# Designing a nanobody against a phage integrase SAM-like domain

Target sequence: MRNRDLRPAARPNPTIQQAFERFQKYNRLKNLSQGSLDFYAAKGRSFFRFLGDTEQPIHTITEETVEDYIFYMKDQKLHDTTINTNLRMVRAFCTGVWKKAIWKSIRSD

Starting nanobody (VHH, 122 residues): EVQLQASGGGLVQAGGSLRLSCAASGSTSDIFQMAWYRQSPGKERELVAKSVDSYPKYADSVKGRFTISNDAAKNTVDLQMNSLKPEDTAVYYCNAVGYDPSSPVYRNRSVWGQGTQVTVSS

The predicted pose of the binder on its target:
Amino acid sequence: MRNRDLRPAARPNPTIQQAFERFQKYNRLKNLSQGSLDFYAAKGRSFFRFLGDTEQPIHTITEETVEDYIFYMKDQKLHDTTINTNLRMVRAFCTGVWKKAIWKSIRSD
Amino acid sequence: EVQLQASGGGLVQAGGSLRLSCAASGSTSDIFQMAWYRQSPGKERELVAKSVDSYPKYADSVKGRFTISNDAAKNTVDLQMNSLKPEDTAVYYCNAVGYDPSSPVYRNRSVWGQGTQVTVSS
């Protein structure tokens, strides 16, 4: 787990794009296989297509965002297997994002 | 490069309707999302409606009253606004999102149009 000191100085919240870049850097540092890195990149592209403006702050991704992504994928007639693998990436990404260090920067005065 | 031209704003009485239109020109082949945002004085810009591969999403405050539609052949997105309320008064901005061919696989490029004023009087 990486400790990023975002205290006490005020820092901008990372964007969705920045958070994903940090997530992939972390995955490379953990020596995940190239197949796993490619999986995250491909599924990240799919999620980013749905999200649109990924220069928005990471905290704009909520449980409702993920629910809407599921409805979108069903509307696009994706197979259940594809939906499930897309969601596996989203869960892994969101878990990494919700580490306290990233969220603490929002509350700095 | 993509450029967006928004039109259709104006002054309308509460309960009235307006239709906003946004046309994209330039290198539009990579666009996969178009949206409308709005901003009132002193507030942050907020999403009103977006269309991603023809899947619509609306802000809660406009559901049932506003309809987004796109025409991929014309590279346009329209926002039909019915049952307008004074709270809908804002500058409305068109947005388009596409792939950035010069960046990593997962990066999007977002383009913004000029705002168009919508004013709803009581």
């Amino acid at each position: 787990m990486r400790n990023r000191d975002l205290r006490p100085a005020a820092r901008p919240n990372p964007t969705i794009q920045q958070a994903f870049e940090r997530f992939q850097k972390y995955n490379r540092l953990k020596n995940l296989s190239q197949g796993s890195l490619d999986f995250y990149a491909a599924k990240g592209r799919s999620f980013f297509r749905f999200l649109g403006d990924t220069e928005q702050p990471i905290h704009t991704i909520t449980e409702e965002t993920v629910e809407d992504y599921i409805f979108y994928m069903k509307d696009q007639k994706l197979h259940d297997t594809t939906i499930n693998t897309n969601l596996r990436m989203v869960r892994a990404f969101c878990t990494g994002v919700w580490k306290k260090a990233i969220w603490k920067s929002i509350r700095s005065d | 490069e993509v450029q967006l031209q928004a039109s259709g704003g104006g002054l309308v009485q509460a309960g009235g309707s307006l239709r906003l239109s946004c046309a994209a020109s330039g290198s539009t082949s990579d666009i996969f999302q178009m949206a409308w945002y709005r901003q009132s004085p002193g507030k942050e810009r907020e999403l009103v409606a977006k269309s991603v591969d023809s899947y619509p999403k609306y802000a809660d405050s406009v559901k049932g009253r506003f309809t987004i539609s796109n025409d991929a052949a014309k590279n346009t997105v329209d926002l039909q606004m019915n049952s307008l309320k004074p709270e809908d008064t804002a500058v409305y901005y068109c947005n388009a999102v596409g792939y950035d061919p010069s960046s990593p696989v997962y990066r999007n490029r977002s383009v913004w149009g000029q705002g168009t004023q919508v004013t709803v009087s009581s």

The target came from a Faecalibacterium protein containing a phage integrase SAM-like domain. Its binding site comprised helical surfaces and a loop running from Gly52 to Glu55. The nanobody's CDR1 lay against target Arg49 and Phe50, CDR2 reached the helical face around target Tyr72, and CDR3 covered target Phe20, Arg45, Phe48 and Gly52. Numbering is sequential along each chain and follows no antibody scheme.

All structures and outcomes were computed predictions, untested by experiment. Each trial made one or two replacements in the incumbent, the best binder design up to that point.

## Trial 1. Asp53→Ala

Asp53→Ala was flagged as probably binding far more loosely than the incumbent. In CDR2, the aspartate had formed a salt bridge with target Arg49 and a hydrogen bond to target Tyr72, while its backbone bonded to target Gln76. The variant could not be placed reliably on the target. Alanine has neither a charge nor a side-chain acceptor, so loss of the carboxylate was the likely cause. The starting design remained the incumbent.

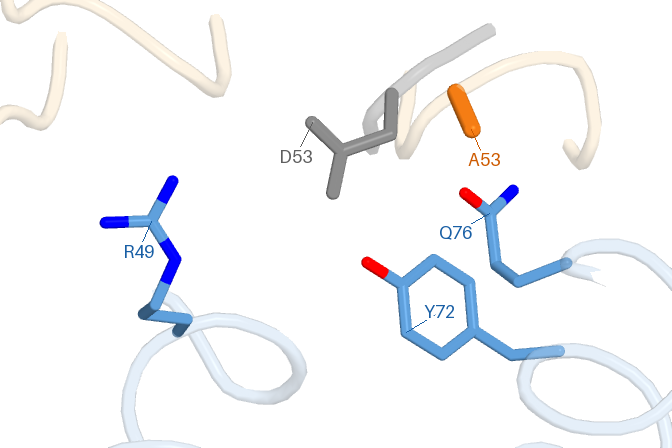
Binder Asp53→Ala, with the old side chain in gray, the new one in orange, and target Arg49, Tyr72 and Gln76 in blue. The close-ups each come from a single predicted structure, whose polar contacts are dashed; the text follows the consensus of the predictions, so the two can differ.

## Trial 2. Phe32→Tyr/Pro104→Phe

Against the target, Phe32→Tyr/Pro104→Phe made for a worse predicted binder. Phe32 in CDR1 had rested against target Arg49, whereas Pro104 in CDR3 had no consistent partner. The variant's binding geometry was uncertain, so its contacts offered no explanation. Either the added hydroxyl or the loss of proline's backbone restraint might have mattered. Neither replacement was kept.

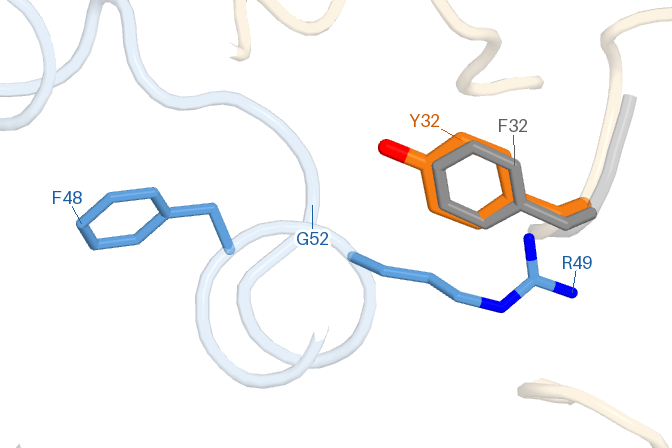
Binder Phe32→Tyr with target Phe48, Arg49 and Gly52.

## Trial 3. Tyr106→Phe/Arg107→Ser

For Tyr106→Phe/Arg107→Ser, the predicted result was reduced binding. Tyr106 in CDR3 had lain against target Phe20 and Phe48; phenylalanine kept these neighbours and added target Gly44 and Arg45. Binder Arg107 had only grazed target Gln17 and Glu55, and serine made no lasting contact. Removing a positive charge near a glutamate may have cost something, but the effects could not be separated. The pair was discarded.

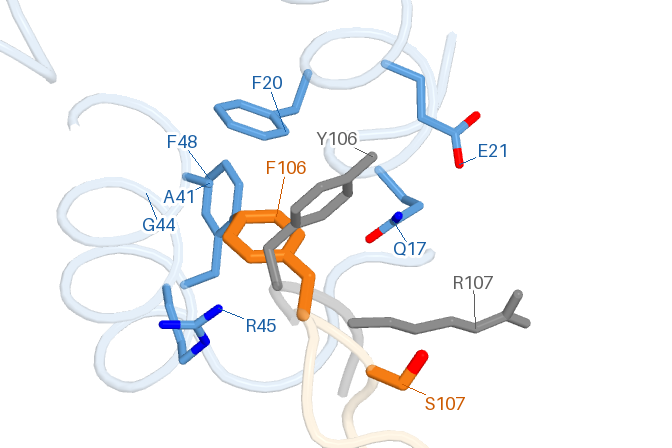
Binder Tyr106→Phe/Arg107→Ser with target Gln17, Phe20, Glu21, Ala41, Gly44, Arg45 and Phe48.

## Trial 4. Ser110→Ala

Compared with the incumbent, the Ser110→Ala variant ranked about equally for predicted binding. This CDR3 serine had no stable contact, and alanine merely brushed target Asp53, suggesting that the hydroxyl contributed little in this design. Elsewhere, binder Lys57 gained a salt bridge with target Glu64, without evident benefit. Serine was retained.

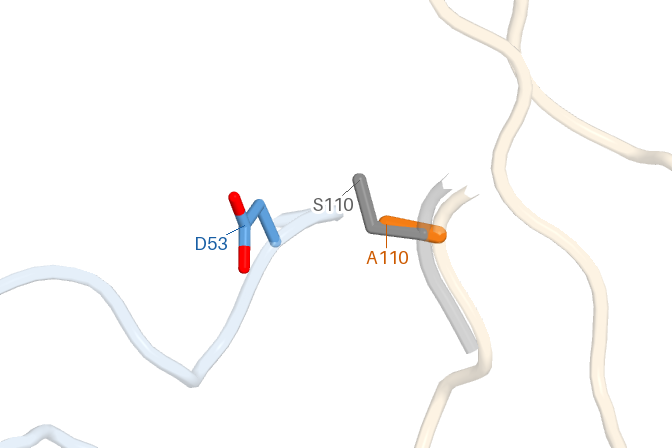
Binder Ser110→Ala with target Asp53.

## Trial 5. Val52→Phe/Asp53→Arg

According to the prediction, Val52→Phe/Asp53→Arg made the binder far worse at holding the target. Both original CDR2 residues had met target Tyr72, and no trustworthy arrangement emerged for the variant. Arginine put a positive charge where aspartate had paired with target Arg49, a plausible penalty in light of trial 1. The bulkier phenylalanine could also have interfered. The incumbent stood.

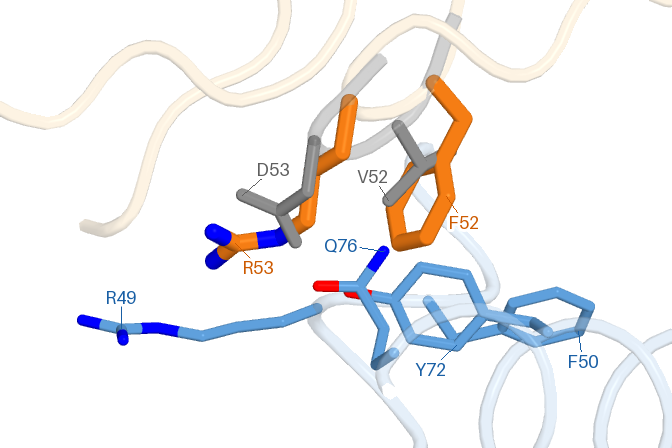
Binder Val52→Phe/Asp53→Arg with target Arg49, Phe50, Tyr72 and Gln76.

## Trial 6. Tyr55→Trp

Tyr55→Trp emerged from the modelling as probably tighter than the incumbent. The CDR2 tyrosine had covered target Phe71, Tyr72 and Asp75. Tryptophan kept those contacts and extended to target Phe50 and Asp68, so its larger ring system probably fitted this partly aromatic surface more fully. Binder Lys57 also gained a salt bridge with target Glu64, although binder Lys50 lost its hydrogen bonds to the backbone of target Phe50 and Leu51. Trp55 was carried forward.

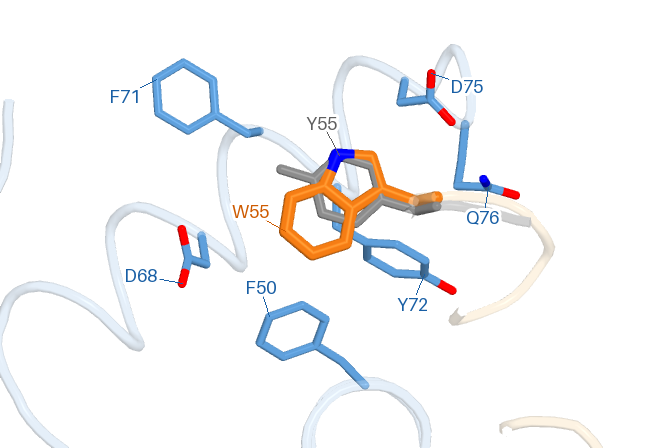
Binder Tyr55→Trp with target Phe50, Asp68, Phe71, Tyr72, Asp75 and Gln76.

## Trial 7. Pro56→Lys

Pro56→Lys made for a better binder in the prediction. Neither residue at this CDR2 position touched the target consistently, so the effect was presumably indirect, perhaps through a less constrained loop. Binder Gln33 gained a hydrogen bond to the backbone of target Arg49, binder Lys50 recovered its bond to target Leu51, and binder Val52 reached target Phe50. In exchange, binder Asp53 lost its backbone bond to target Gln76, and binder Trp55 left target Phe71. Lys56 joined the incumbent.

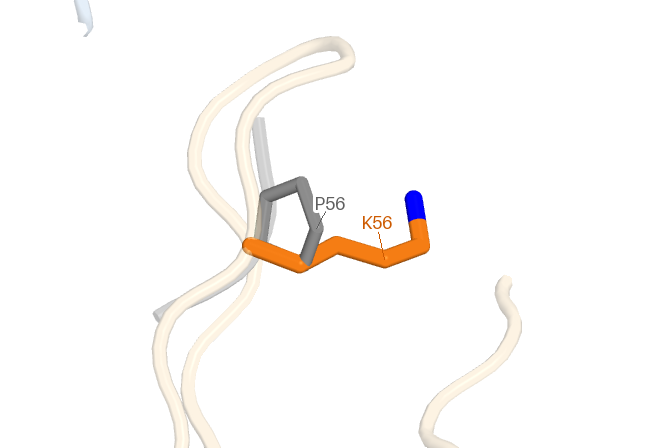
Binder Pro56→Lys, with no target residue near enough to be drawn.

## Trial 8. Gln33→Met/Tyr106→Phe

When Gln33→Met/Tyr106→Phe was examined, the prediction was greatly reduced binding. Gln33 in CDR1 had hydrogen-bonded to the backbone of target Arg49 and Phe50. Methionine, whose side chain cannot donate such bonds, simply leaned on target Gly52, and binder Lys50 again lost its bond to target Leu51. At binder position 106, contact spread from target Arg45 to include Phe20, Ala41, Gly44 and Phe48. Loss of the amide was a reasonable explanation, though it was not tested alone. Both replacements were dropped.

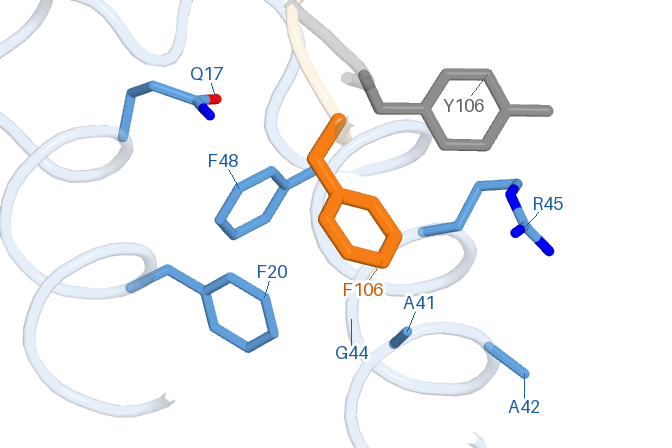
Binder Tyr106→Phe with target Gln17, Phe20, Ala41, Ala42, Gly44, Arg45 and Phe48.

## Trial 9. Lys50→Arg/Val97→Ala

Set against the incumbent, the Lys50→Arg/Val97→Ala variant ranked higher for predicted binding. Lys50 in CDR2 had bonded to the backbone of target Leu51, while arginine engaged that of target Phe50 as well. Its broad guanidinium group is well suited to spanning neighbouring carbonyls. In CDR3, alanine preserved valine's contact with target Gly52 using less bulk. The trial could not apportion the gain, and both replacements were carried forward.

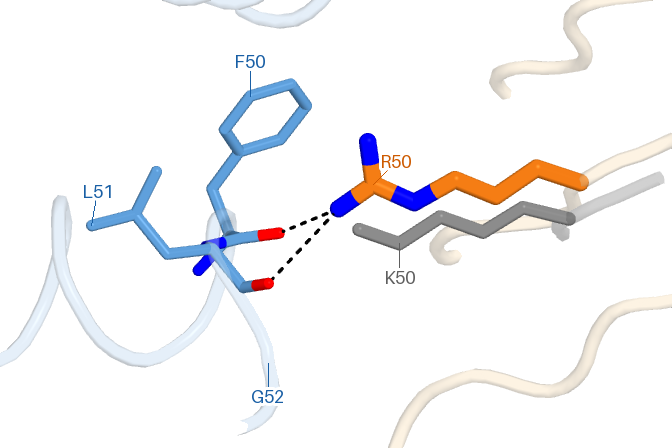
Binder Lys50→Arg with target Phe50, Leu51 and Gly52.

## Trial 10. Tyr106→Ala

As modelled, Tyr106→Ala left the binder about as good at holding the target. In the new incumbent, the tyrosine lay against target Gln17, Phe20 and Glu21, and its backbone bonded to target Thr54. Alanine touched target Phe48 instead but preserved the backbone bond. The ring therefore appeared dispensable, in keeping with its shifting partners across designs. The incumbent was unchanged.

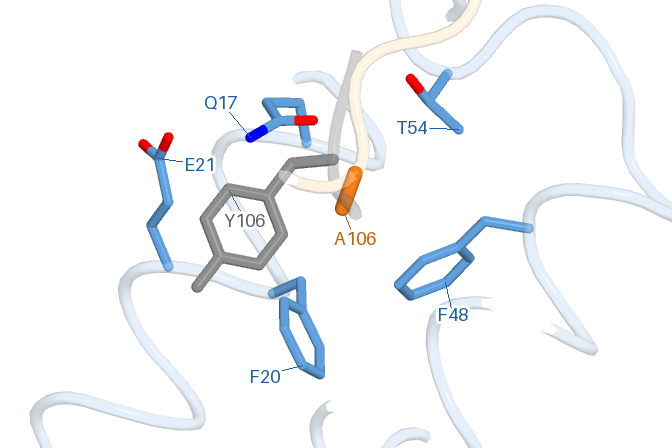
Binder Tyr106→Ala with target Gln17, Phe20, Glu21, Phe48 and Thr54.

## Trial 11. Tyr106→His/Arg109→Phe

Tyr106→His/Arg109→Phe was flagged by the prediction as probably looser than the incumbent. Histidine settled among target Phe20, Ala41, Gly44, Arg45 and Phe48, bonding to the backbone of Ala41 and Arg45. Arg109 in CDR3 had skimmed target Asp53 and Glu55, whereas phenylalanine found no regular partner. Binder residues 106 and 108 lost backbone bonds to target Thr54, and binder Ser110 lost a hydrogen bond to target Asp53. The new helical contacts apparently did not repay those lost at the loop, and the pair was rejected.

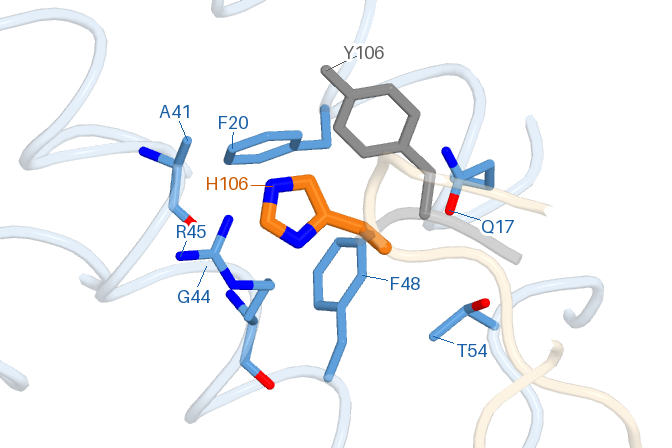
Binder Tyr106→His with target Gln17, Phe20, Ala41, Gly44, Arg45, Phe48 and Thr54.

## Trial 12. Ser110→Thr

Against the target, Ser110→Thr gave a poorer predicted binder. Unlike in trial 4, the serine now bonded to target Asp53 through both backbone and side chain. Threonine stayed in contact but lost those bonds, and binder Tyr106 and Asn108 lost backbone bonding to target Thr54. Although threonine retains a hydroxyl, its extra methyl group may have disturbed the close fit between the loops. Serine stayed.

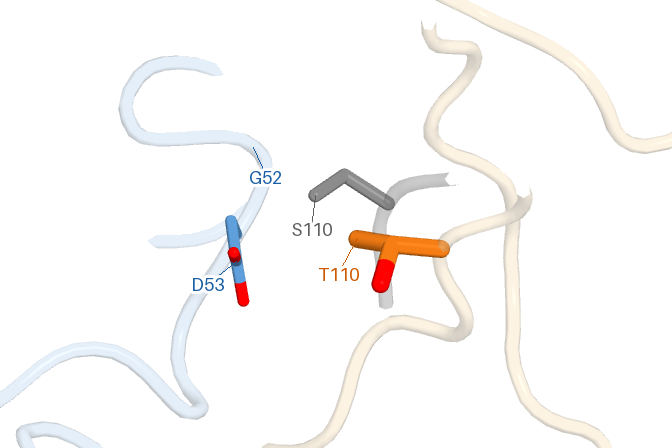
Binder Ser110→Thr with target Gly52 and Asp53.

## Trial 13. Arg107→His

For Arg107→His, the computed verdict was little change in binding. In this incumbent, the arginine touched target Gln17 and formed a salt bridge with target Glu55. Histidine contacted both and hydrogen-bonded to the glutamate, so one polar interaction seemed to stand in for another. The replacement was not adopted.

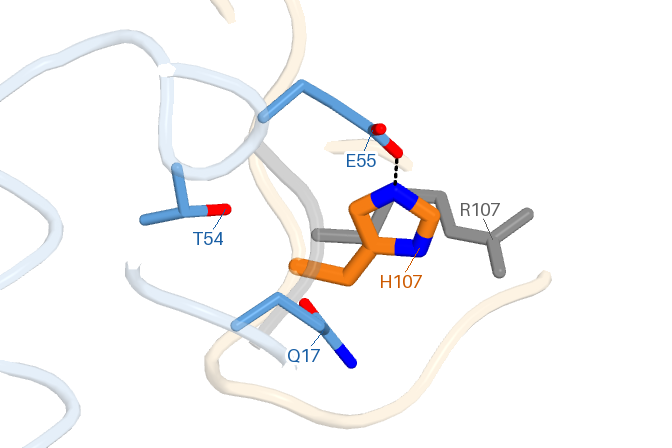
Binder Arg107→His with target Gln17, Thr54 and Glu55.

## Trial 14. Phe32→Leu

Beside the incumbent, the Phe32→Leu variant ranked roughly level for predicted binding. Leucine rested on target Arg49 as phenylalanine had, suggesting that a nonpolar side chain sufficed without an aromatic ring. Binder Asn108 lost its bond to the backbone of target Gly52 at no apparent cost. Phe32 was kept.

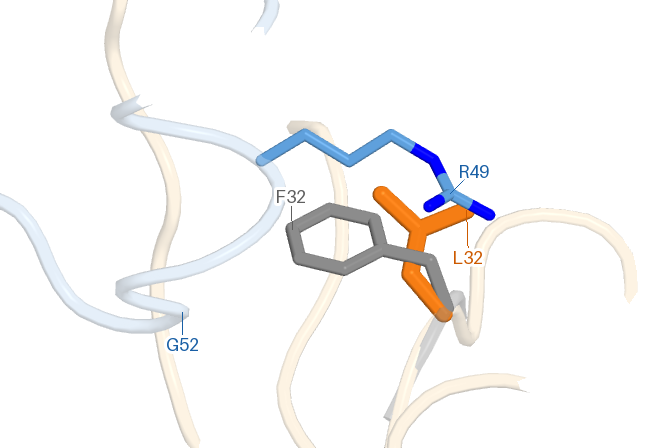
Binder Phe32→Leu with target Arg49 and Gly52.

## Trial 15. Gln33→Leu/Arg50→Lys

According to the prediction, Gln33→Leu/Arg50→Lys made the binder much worse at holding the target. Leucine, like methionine earlier, traded hydrogen bonds to the backbone of target Arg49 and Phe50 for contact with target Gly52. Lysine bonded to target Phe50 but no longer to Leu51. Backbone bonds to target Thr54 and Asp75 were also lost, and new polar contacts with target Glu21 and Asp53 did not compensate. The result again implicated the glutamine amide without isolating it. The incumbent stood.

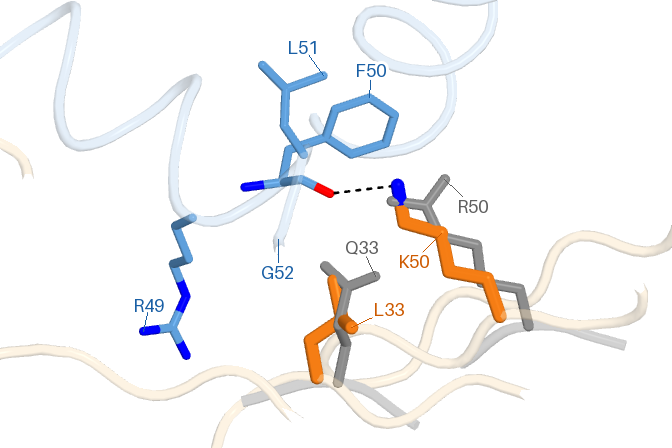
Binder Gln33→Leu/Arg50→Lys with target Arg49, Phe50, Leu51 and Gly52.

## Trial 16. Arg50→Lys/Tyr106→Ala

Arg50→Lys/Tyr106→Ala was modelled as probably looser than the incumbent. Because Tyr106→Ala alone had been neutral, the comparison pointed to Arg50→Lys. Yet lysine still bonded to the backbone of target Phe50 and Leu51, so its own contacts did not explain the decline. Alanine lay against target Phe20, Gly44, Arg45 and Phe48, its backbone bonding to target Gln17 in place of Thr54. Binder Arg107 also lost its salt bridge with target Glu55, hinting at a wider shift in CDR3. Neither replacement was kept.

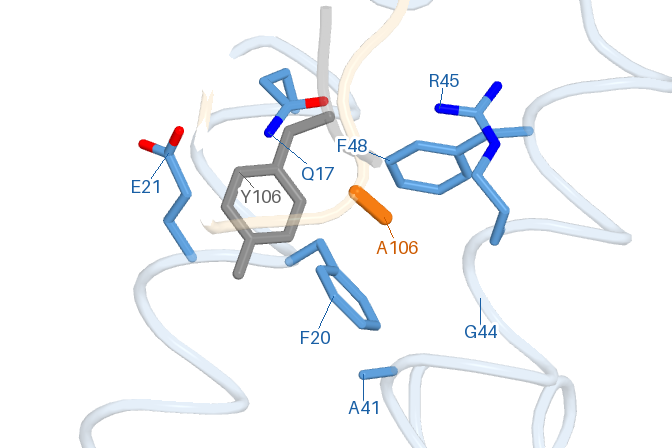
Binder Tyr106→Ala with target Gln17, Phe20, Glu21, Ala41, Gly44, Arg45 and Phe48.

## Trial 17. Val105→Gly

Val105→Gly made for an essentially unchanged binder in the prediction. The CDR3 valine had leaned on target Arg45, and glycine made no persistent contact. Since the whole side chain could be removed, that packing probably contributed little. The incumbent retained valine.

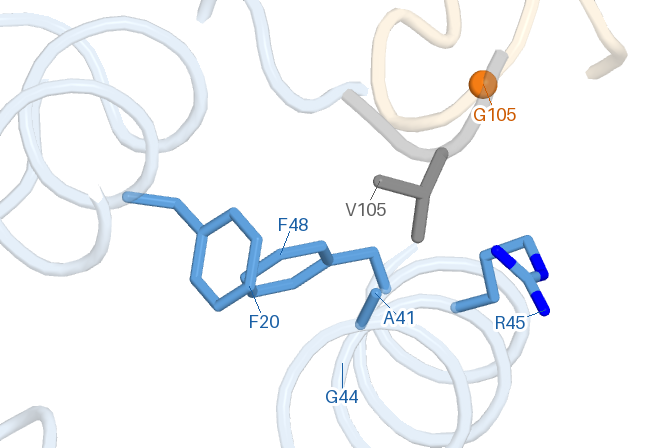
Binder Val105→Gly with target Phe20, Ala41, Gly44, Arg45 and Phe48.

## Trial 18. Arg50→Asn/Tyr106→Ser

With Arg50→Asn/Tyr106→Ser, the predicted effect was weaker binding. Asparagine lost arginine's bonds to the backbone of target Phe50 and Leu51, probably because it was too short to reach. Serine made only glancing contact with target Gln17, Phe20, Phe48 and Thr54, and binder Gln33 lost its bond to target Arg49. The earlier tolerance of alanine at binder position 106 made position 50 the likelier cause, although serine was never tried alone. The pair was discarded.

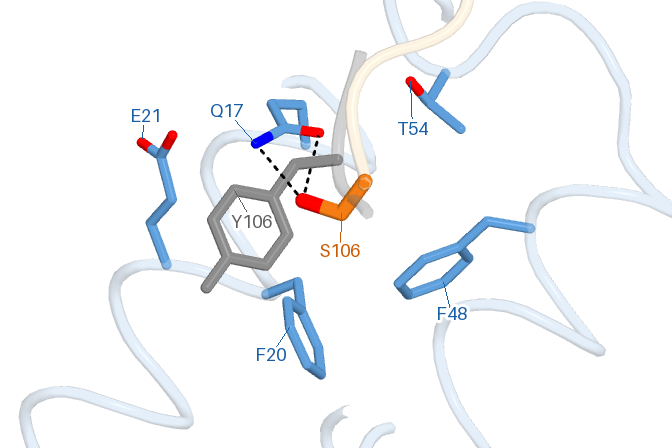
Binder Tyr106→Ser with target Gln17, Phe20, Glu21, Phe48 and Thr54.

## The final design

The best design overall was the incumbent established in trial 9, carrying Lys50→Arg/Tyr55→Trp/Pro56→Lys/Val97→Ala. It was predicted to bind far better than the starting nanobody, and its interface was modelled with confidence.

Final sequence: EVQLQASGGGLVQAGGSLRLSCAASGSTSDIFQMAWYRQSPGKERELVARSVDSWKKYADSVKGRFTISNDAAKNTVDLQMNSLKPEDTAVYYCNAAGYDPSSPVYRNRSVWGQGTQVTVSS

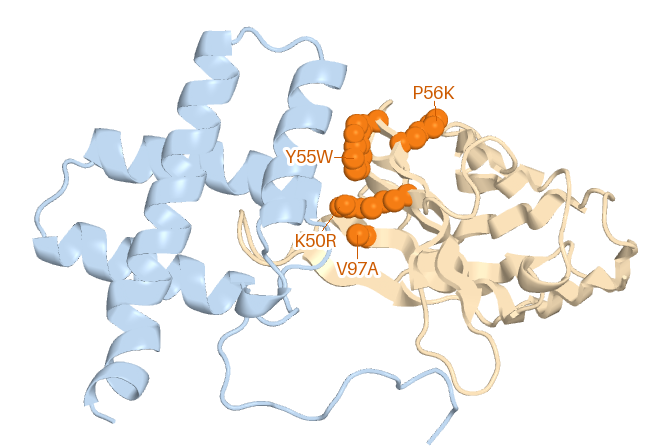
The whole final complex, with the target in pale blue, the binder in pale orange, and side chains that differ from the start as orange spheres.

## What the target wants from a binder

The predictions favored hydrogen-bond donors facing the target backbone from Arg49 to Leu51, best supplied by binder Gln33 and Arg50. Around target Tyr72, they favored a large aromatic residue at binder position 55 and a carboxylate at position 53 that also paired with target Arg49. Lysine outperformed proline at binder position 56, apparently indirectly. Binder Lys57, never varied, complemented target Glu64 and Asp68.

In CDR3, the predictions appeared to favor hydrogen bonding to target Asp53 and Thr54, through binder Ser110 and the backbone of residues 106 and 108, over extra packing near target Gly44. The binder tolerated leucine at 32, glycine at 105, alanine at 106 and histidine at 107, each introduced singly.

The changes to avoid in the binder were removing the carboxylate at 53, shortening Arg50 and adding threonine's branch at 110. Nonpolar replacements for Gln33 also looked unfavorable: although tried only in pairs, each accompanied a large loss of predicted binding.